The surface that the binder covers on MobC, a mobilisation protein from Flavobacteriales, consists mainly of two helices and nearby loops. The binder is a 77-residue miniprotein with two helices of its own.

Target sequence: MENFRTYLLGKGLSHLQGAERKKIYAEYKREYVRNFMKQKRSKHQVIELFLTEKDYERLTKTAQHYGLSRSSFCQQLVLSNISDTVWIPNQQLISELQISIKKIGNNINQIARIANSKKELTHQLWEEAYQKLHQLEELIKENLSHPELFVKT

Starting binder: MPEIYKKLKEALKITKEIKKAIKKLRKVVEDDDDDDEKIDILIASIIALLEELYEVVKKFIPEIKKYRKRFKRRRRR

The two are predicted to dock like this:
Amino acid sequence: MENFRTYLLGKGLSHLQGAERKKIYAEYKREYVRNFMKQKRSKHQVIELFLTEKDYERLTKTAQHYGLSRSSFCQQLVLSNISDTVWIPNQQLISELQISIKKIGNNINQIARIANSKKELTHQLWEEAYQKLHQLEELIKENLSHPELFVKT
Amino acid sequence: MPEIYKKLKEALKITKEIKKAIKKLRKVVEDDDDDDEKIDILIASIIALLEELYEVVKKFIPEIKKYRKRFKRRRRR
């Protein structure tokens, strides 16, 4: 989409200043958003849903609970029902959890190396922490419902 | 699936507590302050938090499997 200065040139309005230029900028922004939405709609199909006020409120609260817009929540709900995948409310949160656990393990390993370099031998509590981390990593790896995440050795 | 999302948020909160405890543990170990009791206390607290995280994660697994069974039945029609 064209920038504002190019937009002004195309309309013969490059001389405008002050309040008149701001008014045209507001029109440019509205047209920019309109054209963006038109191109997005041309790549996708749209359906309309008629909901009672009560059902709309429940949809709004549920979508907010998952951290999604109403349309994104409906899209995920529909796609999970017509595909062979288990719907997971927020794949980003699952990925964040896996990354956090890996970082926790790496940090514990680094600290254990420092402690061992200072003449400390392997400690019973360190081994217990490693065992629990391993159990947690295996639990998540084996049980995440997304198909790509189940393909692990 | 509101229960899975809520449990996932709870799990992420616990990981933040573990990171705080790890930061404290790193300082004690790096400060060359041979305080083995303080190290043991911090490691024990991390183990307790890891147990709590494990139980939270374990609780949302049945919900995932429940939804997977529903989709398998629909696919086979």
């Amino acid at each position: 989409m064209e920038n504002f200065r190019t937009y002004l040139l195309g309309k013969g309005l490059s001389h405008l200043q002050g309040a008149e230029r701001k008014k045209i900028y507001a029109e440019y922004k509205r047209e920019y958003v309109r054209n963006f939405m038109k191109q997005k709609r041309s790549k996708h199909q749209v359906i309309e849903l008629f909901l009672t006020e009560k059902d709309y409120e429940r949809l709004t609260k549920t979508a907010q609970h998952y951290g999604l817009s109403r349309s994104s929540f409906c899209q995920q709900l529909v796609l999970s029902n017509i595909s062979d995948t288990v719907w997971i409310p927020n794949q980003q949160l699952i990925s964040e959890l896996q990354i956090s656990i890996k970082k926790i393990g790496n940090n514990i390993n680094q600290i254990a190396r420092i402690a061992n370099s200072k003449k400390e031998l392997t400690h019973q509590l360190w081994e217990e922490a490693y065992q629990k981390l391993h159990q947690l990593e295996e639990l998540i790896k084996e049980n995440l419902s997304h198909p790509e995440l189940f393909v692990k050795t | 699936m509101p229960e899975i999302y809520k449990k996932l948020k709870e799990a992420l909160k616990i990981t933040k507590e573990i990171k705080k405890a790890i930061k404290k543990l790193r300082k004690v170990v790096e400060d060359d302050d041979d305080d083995d009791e303080k190290i043991d206390i911090l490691i024990a607290s991390i183990i307790a938090l890891l147990e709590e995280l494990y139980e939270v994660v374990k609780k949302f697994i049945p919900e995932i499997k429940k939804y997977r069974k529903r989709f398998k039945r629909r696919r086979r029609r």

All structures and all shifts in binding described here come from computation, and none has been checked by experiment. Each candidate is made from, and compared with, the best design so far, called the reference. Changes always refer to binder residues.

Problem. T15, in the first helix, lies against target S100 and I104, and D40, in the second, against target L125. What does T15Y + D40M do?

Solution. The pair is predicted to impair binding severely and is dropped. Y15 keeps the same partners and M40 adds target L121, but binder I22 loses target I108 and binder L53 loses target I101. A bulky ring may wedge the helices apart, though neither change is tested alone.

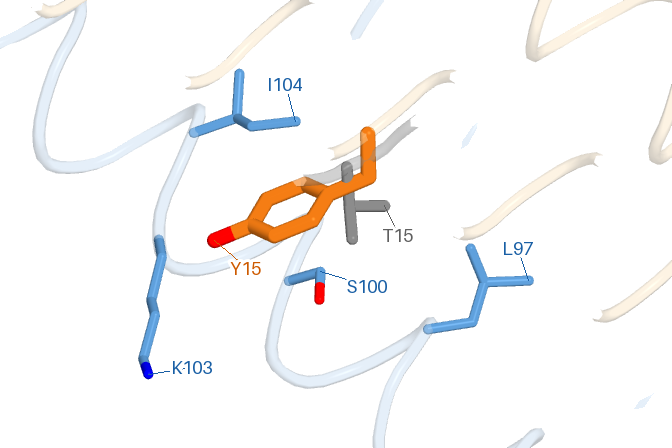
T15Y beside target L97, S100, K103 and I104, with the old side chain gray, the new one orange and target residues blue. These views use one predicted model apiece and draw its polar contacts as dashes; a bond that most other predictions lack is treated as absent in the text.

Problem. In the first helix, I4 grazes target P89, while Y5 rests against target H65, Y66, N90 and L93. How does I4L + Y5F compare?

Solution. No shift in affinity is expected, so the reference stands. L4 has no lasting partner and F5 keeps only target L93, suggesting that the tyrosine's wider contacts contribute little.

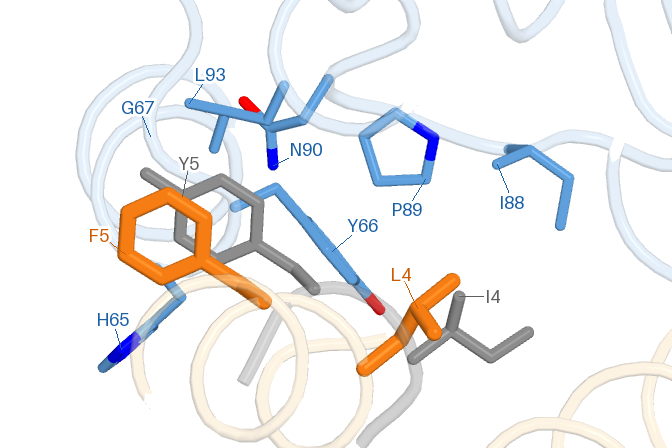
I4L and Y5F near target H65, Y66, P89, N90 and L93.

Problem. On the second helix, Y54 covers target Q135, L136 and L139, and I61 meets target L139 and N143. What follows from Y54L + I61F?

Solution. This candidate is predicted to bind about as well and is not kept. L54 loses target L139, while F61 holds it and adds target E142. The smaller and larger side chains may offset each other.

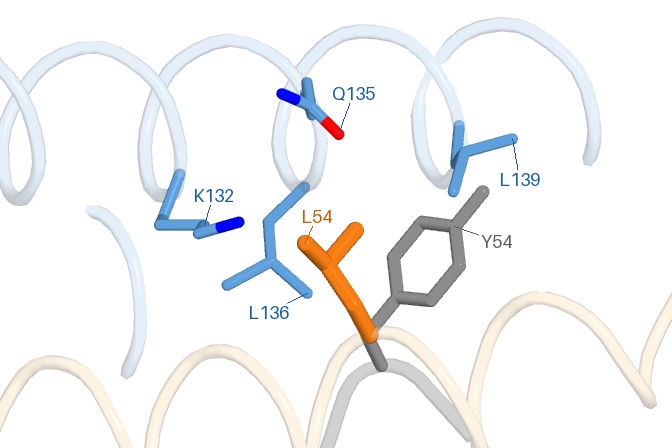
Y54L with target K132, Q135, L136 and L139.

Problem. L12, in the first helix, nestles against target L93, E96 and L97. What is the effect of L12I?

Solution. Predicted binding holds level, and leucine stays. I12 gives up target L97 but retains the other two, so either nonpolar shape seems acceptable.

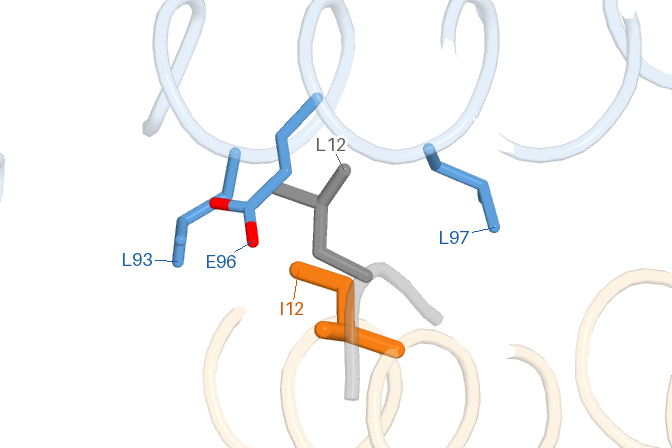
L12I facing target L93, E96 and L97.

Problem. Terminal M1 touches target Y66 and P89, with a backbone hydrogen bond to Y66. E30, ending the first helix, touches target I114 and has a backbone hydrogen bond to target K118. How does M1Y + E30W fare?

Solution. It is expected to reduce affinity sharply and is discarded. Y1 only brushes target W87, and W30 keeps I114 without the bond to K118. Binder R26 and V29 also lose hydrogen bonds, to target Q110 and K118. The large rings may unsettle both ends of the helix.

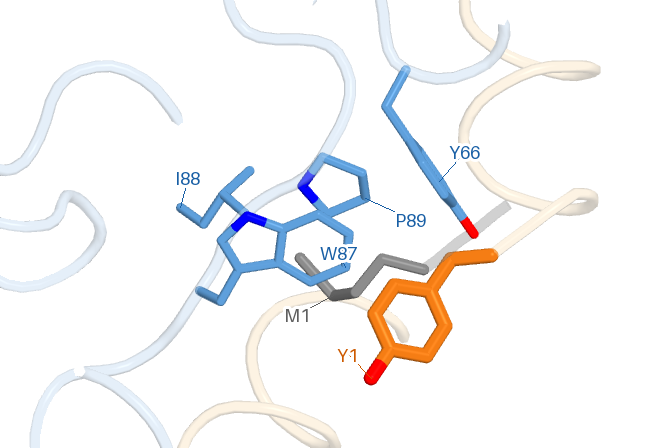
M1Y near target Y66, W87, I88 and P89.

Problem. D36, early in the second helix, has no lasting target partner. What comes of D36E?

Solution. Affinity is expected to stay much the same, and the change is left behind. The longer acid just reaches target K119 and E120, whose opposite charges may cancel any benefit.

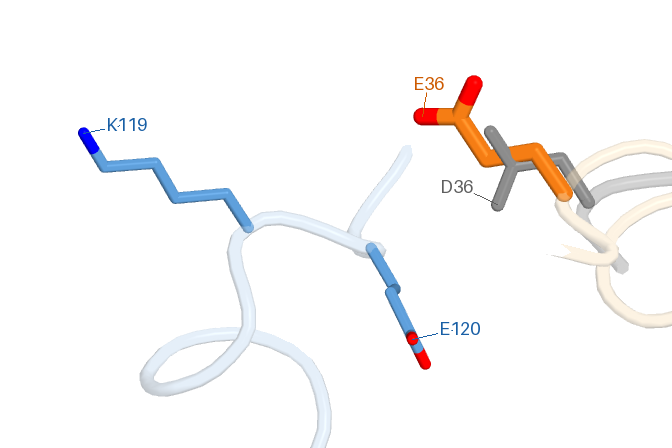
D36E beside target K119 and E120.

Problem. What happens when the same unengaged aspartate becomes aromatic, in D36Y?

Solution. The candidate is predicted to bind neither better nor worse and is set aside. Y36 finds no stable partner either, so the ring probably has nothing to bury itself against.

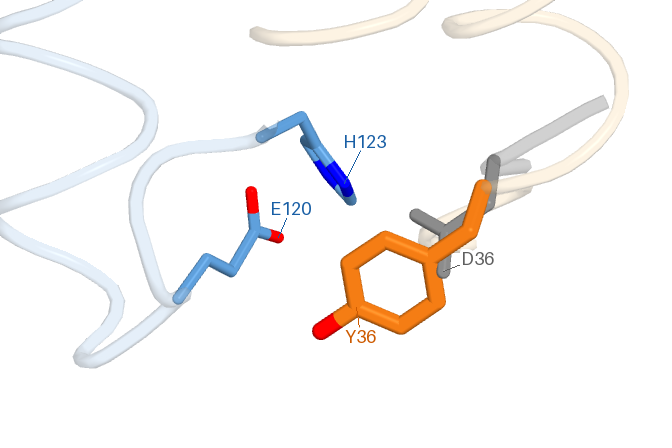
D36Y with target E120 and H123.

Problem. Two loop residues are involved in P2E + D31E: P2 touches target Y66 and has a backbone hydrogen bond to target H65, while D31 skims target K118. What is the result?

Solution. Predicted binding is essentially unaltered, as is the reference. E2 merely skims Y66, and E31 behaves like the aspartate. The lost bond to H65 appears dispensable.

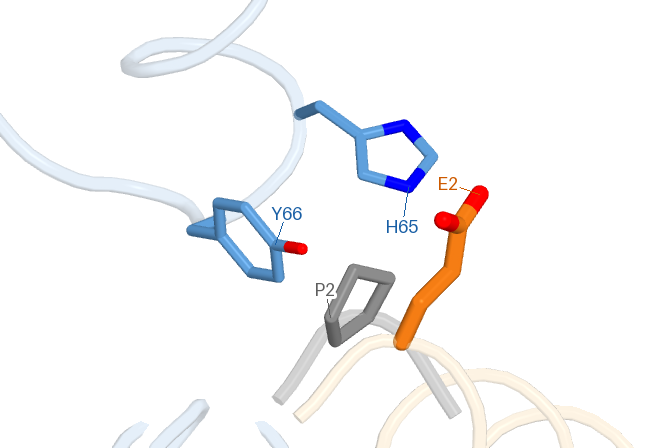
P2E next to target H65 and Y66.

Problem. Y5 contacts target H65, Y66, N90 and L93, and F71, late in the second helix, contacts target S80 and V86. What does replacing both rings with acids, Y5E + F71E, do?

Solution. No clear difference in affinity is expected, and the pair is not adopted. E5 retains only target L93, and E71 shifts to target F150. Neither ring seems to be an essential anchor.

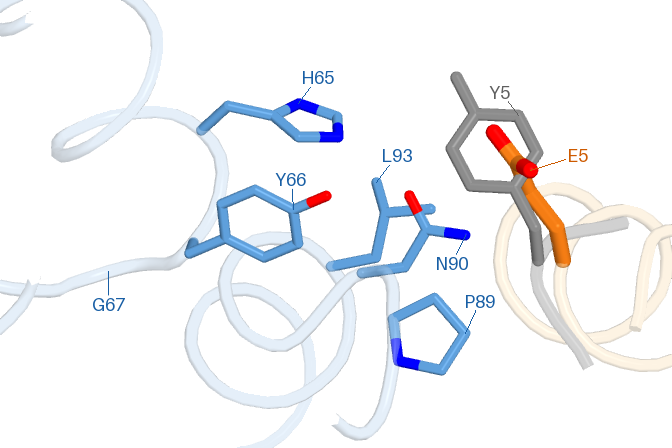
Y5E among target H65, Y66, P89, N90 and L93.

Problem. M1 lies against target Y66 and P89 and hydrogen-bonds to Y66 through the backbone. How does M1Y behave alone?

Solution. It is predicted to bind worse, so methionine remains. Y1 settles against target W87 and P89, abandoning Y66, and binder E30 loses its bond to target K118. Tyrosine may suit this corner less well than flexible methionine. The loss is smaller than with M1Y + E30W, implying that the tryptophan adds a cost.

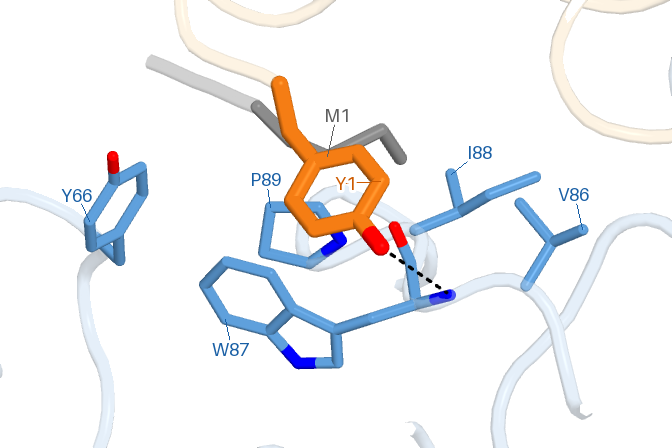
M1Y alongside target Y66, V86, W87, I88 and P89.

Problem. A11, in the first helix, touches target L97, and R75, in the tail, touches target D84. What about A11G + R75N?

Solution. Binding is predicted to be comparable, and neither change is retained. G11 almost loses L97, while N75 hydrogen-bonds to the backbone of target T85. Both old contacts may be minor, or the new bond may compensate.

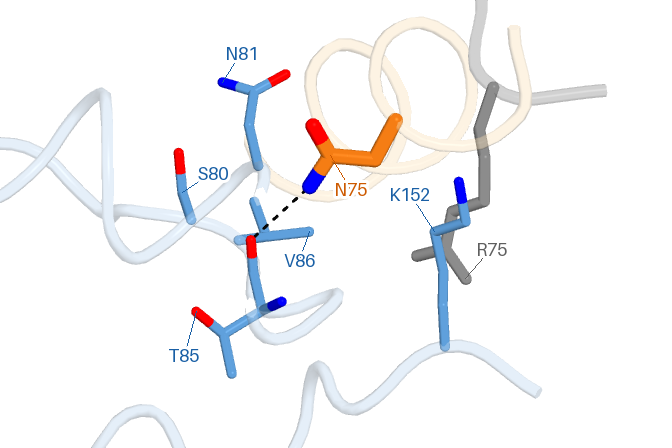
R75N near target S80, N81, T85 and V86, with the old binder superimposed on the new pose.

Problem. Y5 meets target H65, Y66, N90 and L93, whereas D36 has no regular partner. How does Y5K + D36E compare?

Solution. Expected affinity hardly moves, and the reference is kept. K5 only grazes target N90 and L93, and E36 grazes target K119 and E120. Position 5 apparently tolerates either charge.

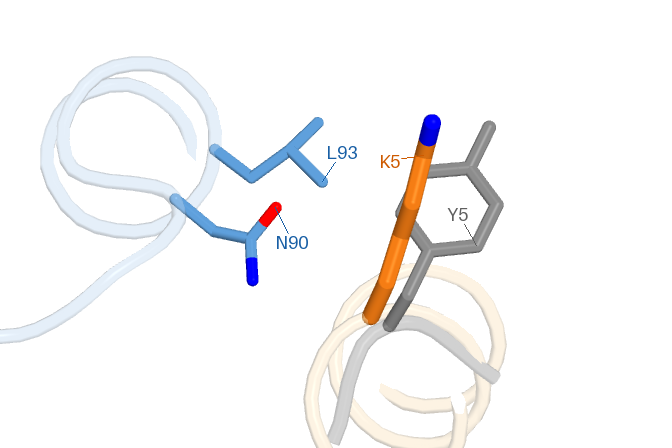
Y5K by target N90 and L93, with the old binder overlaid on the new pose.

Problem. K19, midway along the first helix, hydrogen-bonds to target S100. What does K19Q do?

Solution. The change is expected to enhance affinity, and this candidate becomes the reference. Q19 gives up the bond and only lightly touches target S100 and I104. Elsewhere, binder D40 gains a hydrogen bond to target T122, but that also appears in candidates with no predicted gain. The contacts leave the result unexplained; perhaps a neutral amide is more comfortable beside nonpolar I104 than a charge.

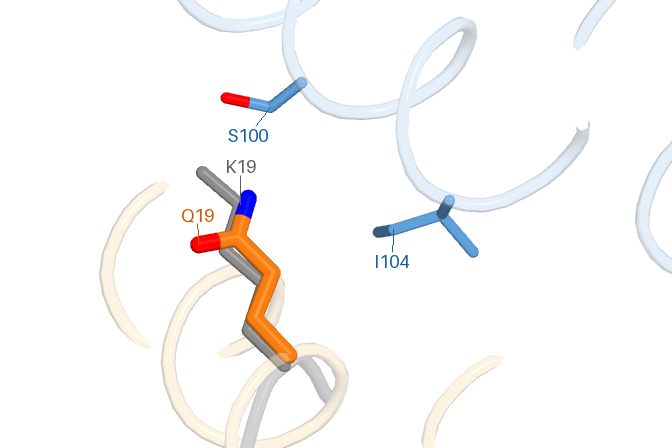
K19Q opposite target S100 and I104.

Problem. K72, near the end of the second helix, makes no sustained contact with the target. What is the effect of K72R?

Solution. It is predicted to bind like the reference and goes no further. R72 is equally unengaged, as might be expected when one exposed positive side chain replaces another.

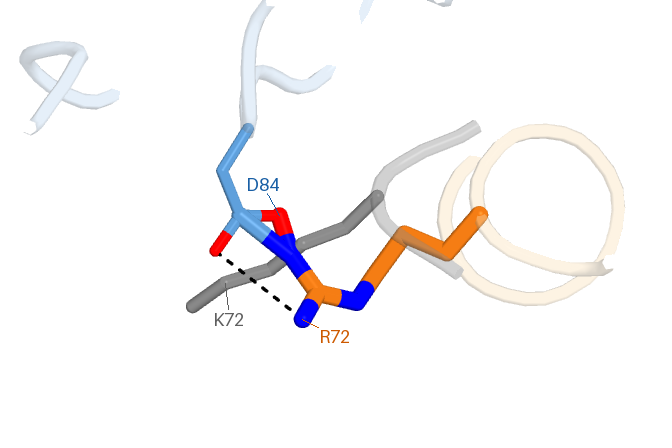
K72R and target D84, with the old binder superimposed on the new pose.

Problem. F71 now rests against target S80, N81 and V86, and R75 against target D84. What follows from F71E + R75N?

Solution. Predicted affinity remains similar, and the pair is passed over. Neither new residue keeps a lasting target contact, which suggests that this end of the binder supplies little of the grip.

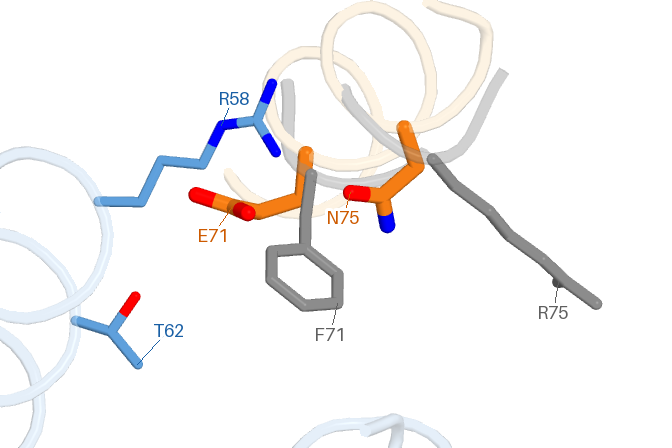
F71E and R75N with target R58 and T62, the old binder overlaid on the new pose.

Problem. Y5 still touches target H65, Y66, N90 and L93, while D34, in the loop between the helices, has no stable partner. How does Y5E + D34R fare?

Solution. The pair is predicted to improve binding, and both changes join K19Q in the reference. E5 hydrogen-bonds to target H65 and touches N90. R34 lies against target A115 and hydrogen-bonds to its backbone, plausibly because a long hydrogen-bond donor suits the carbonyls exposed at a helix end. Y5E brought no predicted gain alongside F71E, but D34R is never tried alone, so the credit stays with the pair.

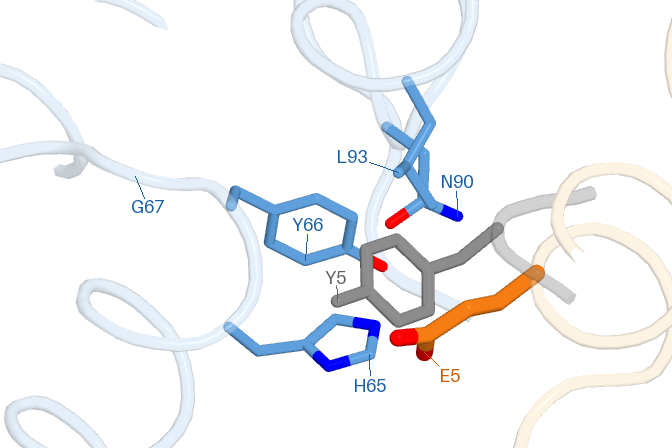
Y5E with target H65, Y66, G67, N90 and L93.

Problem. E37, early in the second helix, forms no persistent target contact. What comes of E37D?

Solution. No real change in affinity is expected, and glutamate stays. D37 does form a salt bridge with target K119, but exposed ion pairs often add little because water competes for both charges.

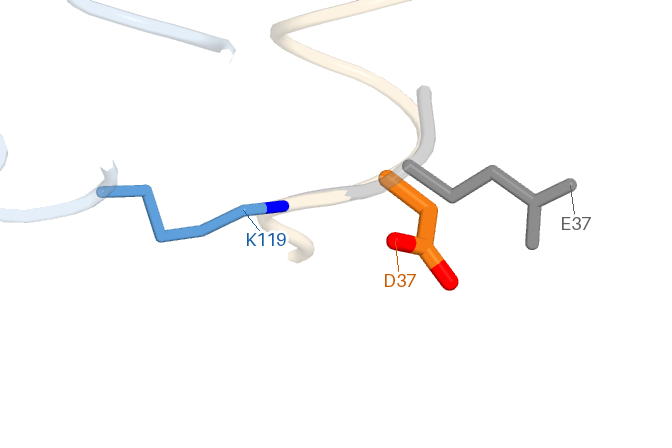
E37D beside target K119.

Problem. In the current reference, D36 lies against target K119. What does D36E do in this setting?

Solution. Binding is again predicted to be about equal, so aspartate remains. E36 makes only glancing contact with K119, consistent with a position that matters little.

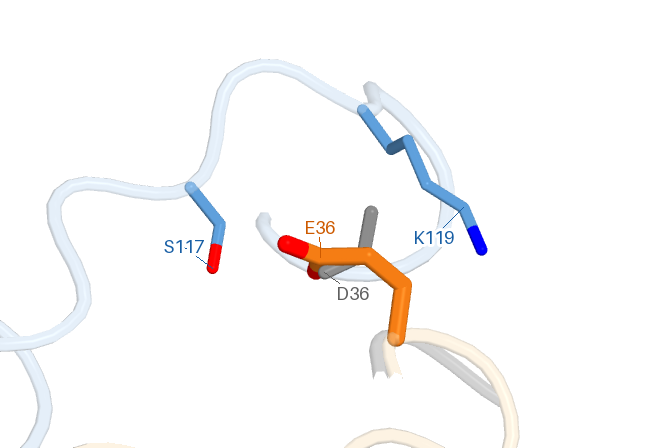
D36E near target S117 and K119.

Problem. Neither A48, in the second helix, nor R75 now has a regular target partner. How does A48G + R75N compare?

Solution. The candidate is predicted to bind much as before and is not taken up. G48 stays clear of the target and N75 just brushes target N81, so both probably lie outside the working interface.

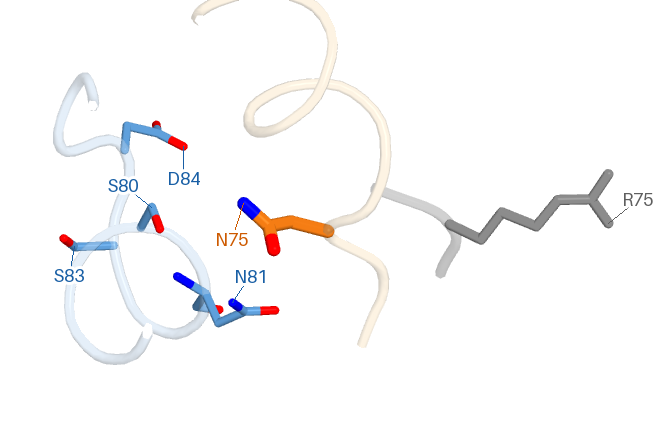
R75N near target S80, N81, S83 and D84, with the old binder superimposed on the new pose.

The best design overall carries Y5E + K19Q + D34R. It is predicted to bind better than the starting binder, and its interface is modelled with confidence.

Final binder: MPEIEKKLKEALKITKEIQKAIKKLRKVVEDDDRDDEKIDILIASIIALLEELYEVVKKFIPEIKKYRKRFKRRRRR

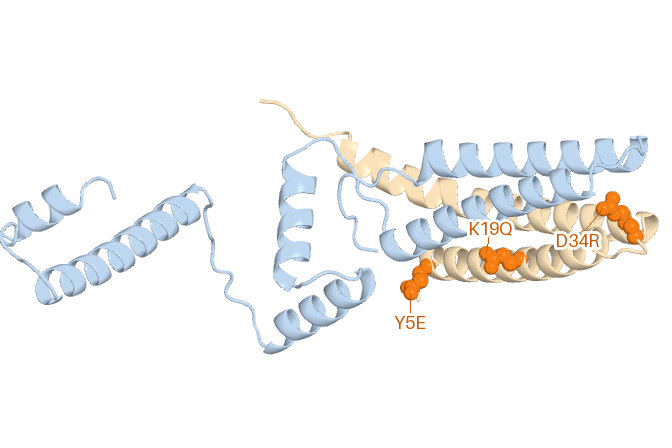
The final complex, with the target pale blue, the binder pale orange and the side chains that differ from the start as orange spheres.

The predictions favor a binder that lays nonpolar side chains along both target helices. Binder L8, L12, I18, I22, L25 and V29 follow the target stripe from L93 through I104 to I114. Binder I43, I47, L50, L53, Y54, V57 and I61 follow the stripe from L125 to L139. Most of these positions are never varied, so their importance is inferred from the models. Polar contacts border them, with binder R26 bonding to target Q110, D40 to target K119 and T122, and E51 to target K132.

The favored changes are neutral glutamine at binder position 19, and glutamate at 5 together with arginine at 34, which hydrogen-bond to target H65 and the backbone of target A115. The predictions argue against tyrosine at position 1, especially with tryptophan at 30, and against tyrosine at 15 combined with methionine at 40. The changes tried at 36, 37, 71, 72 and 75 make little computed difference.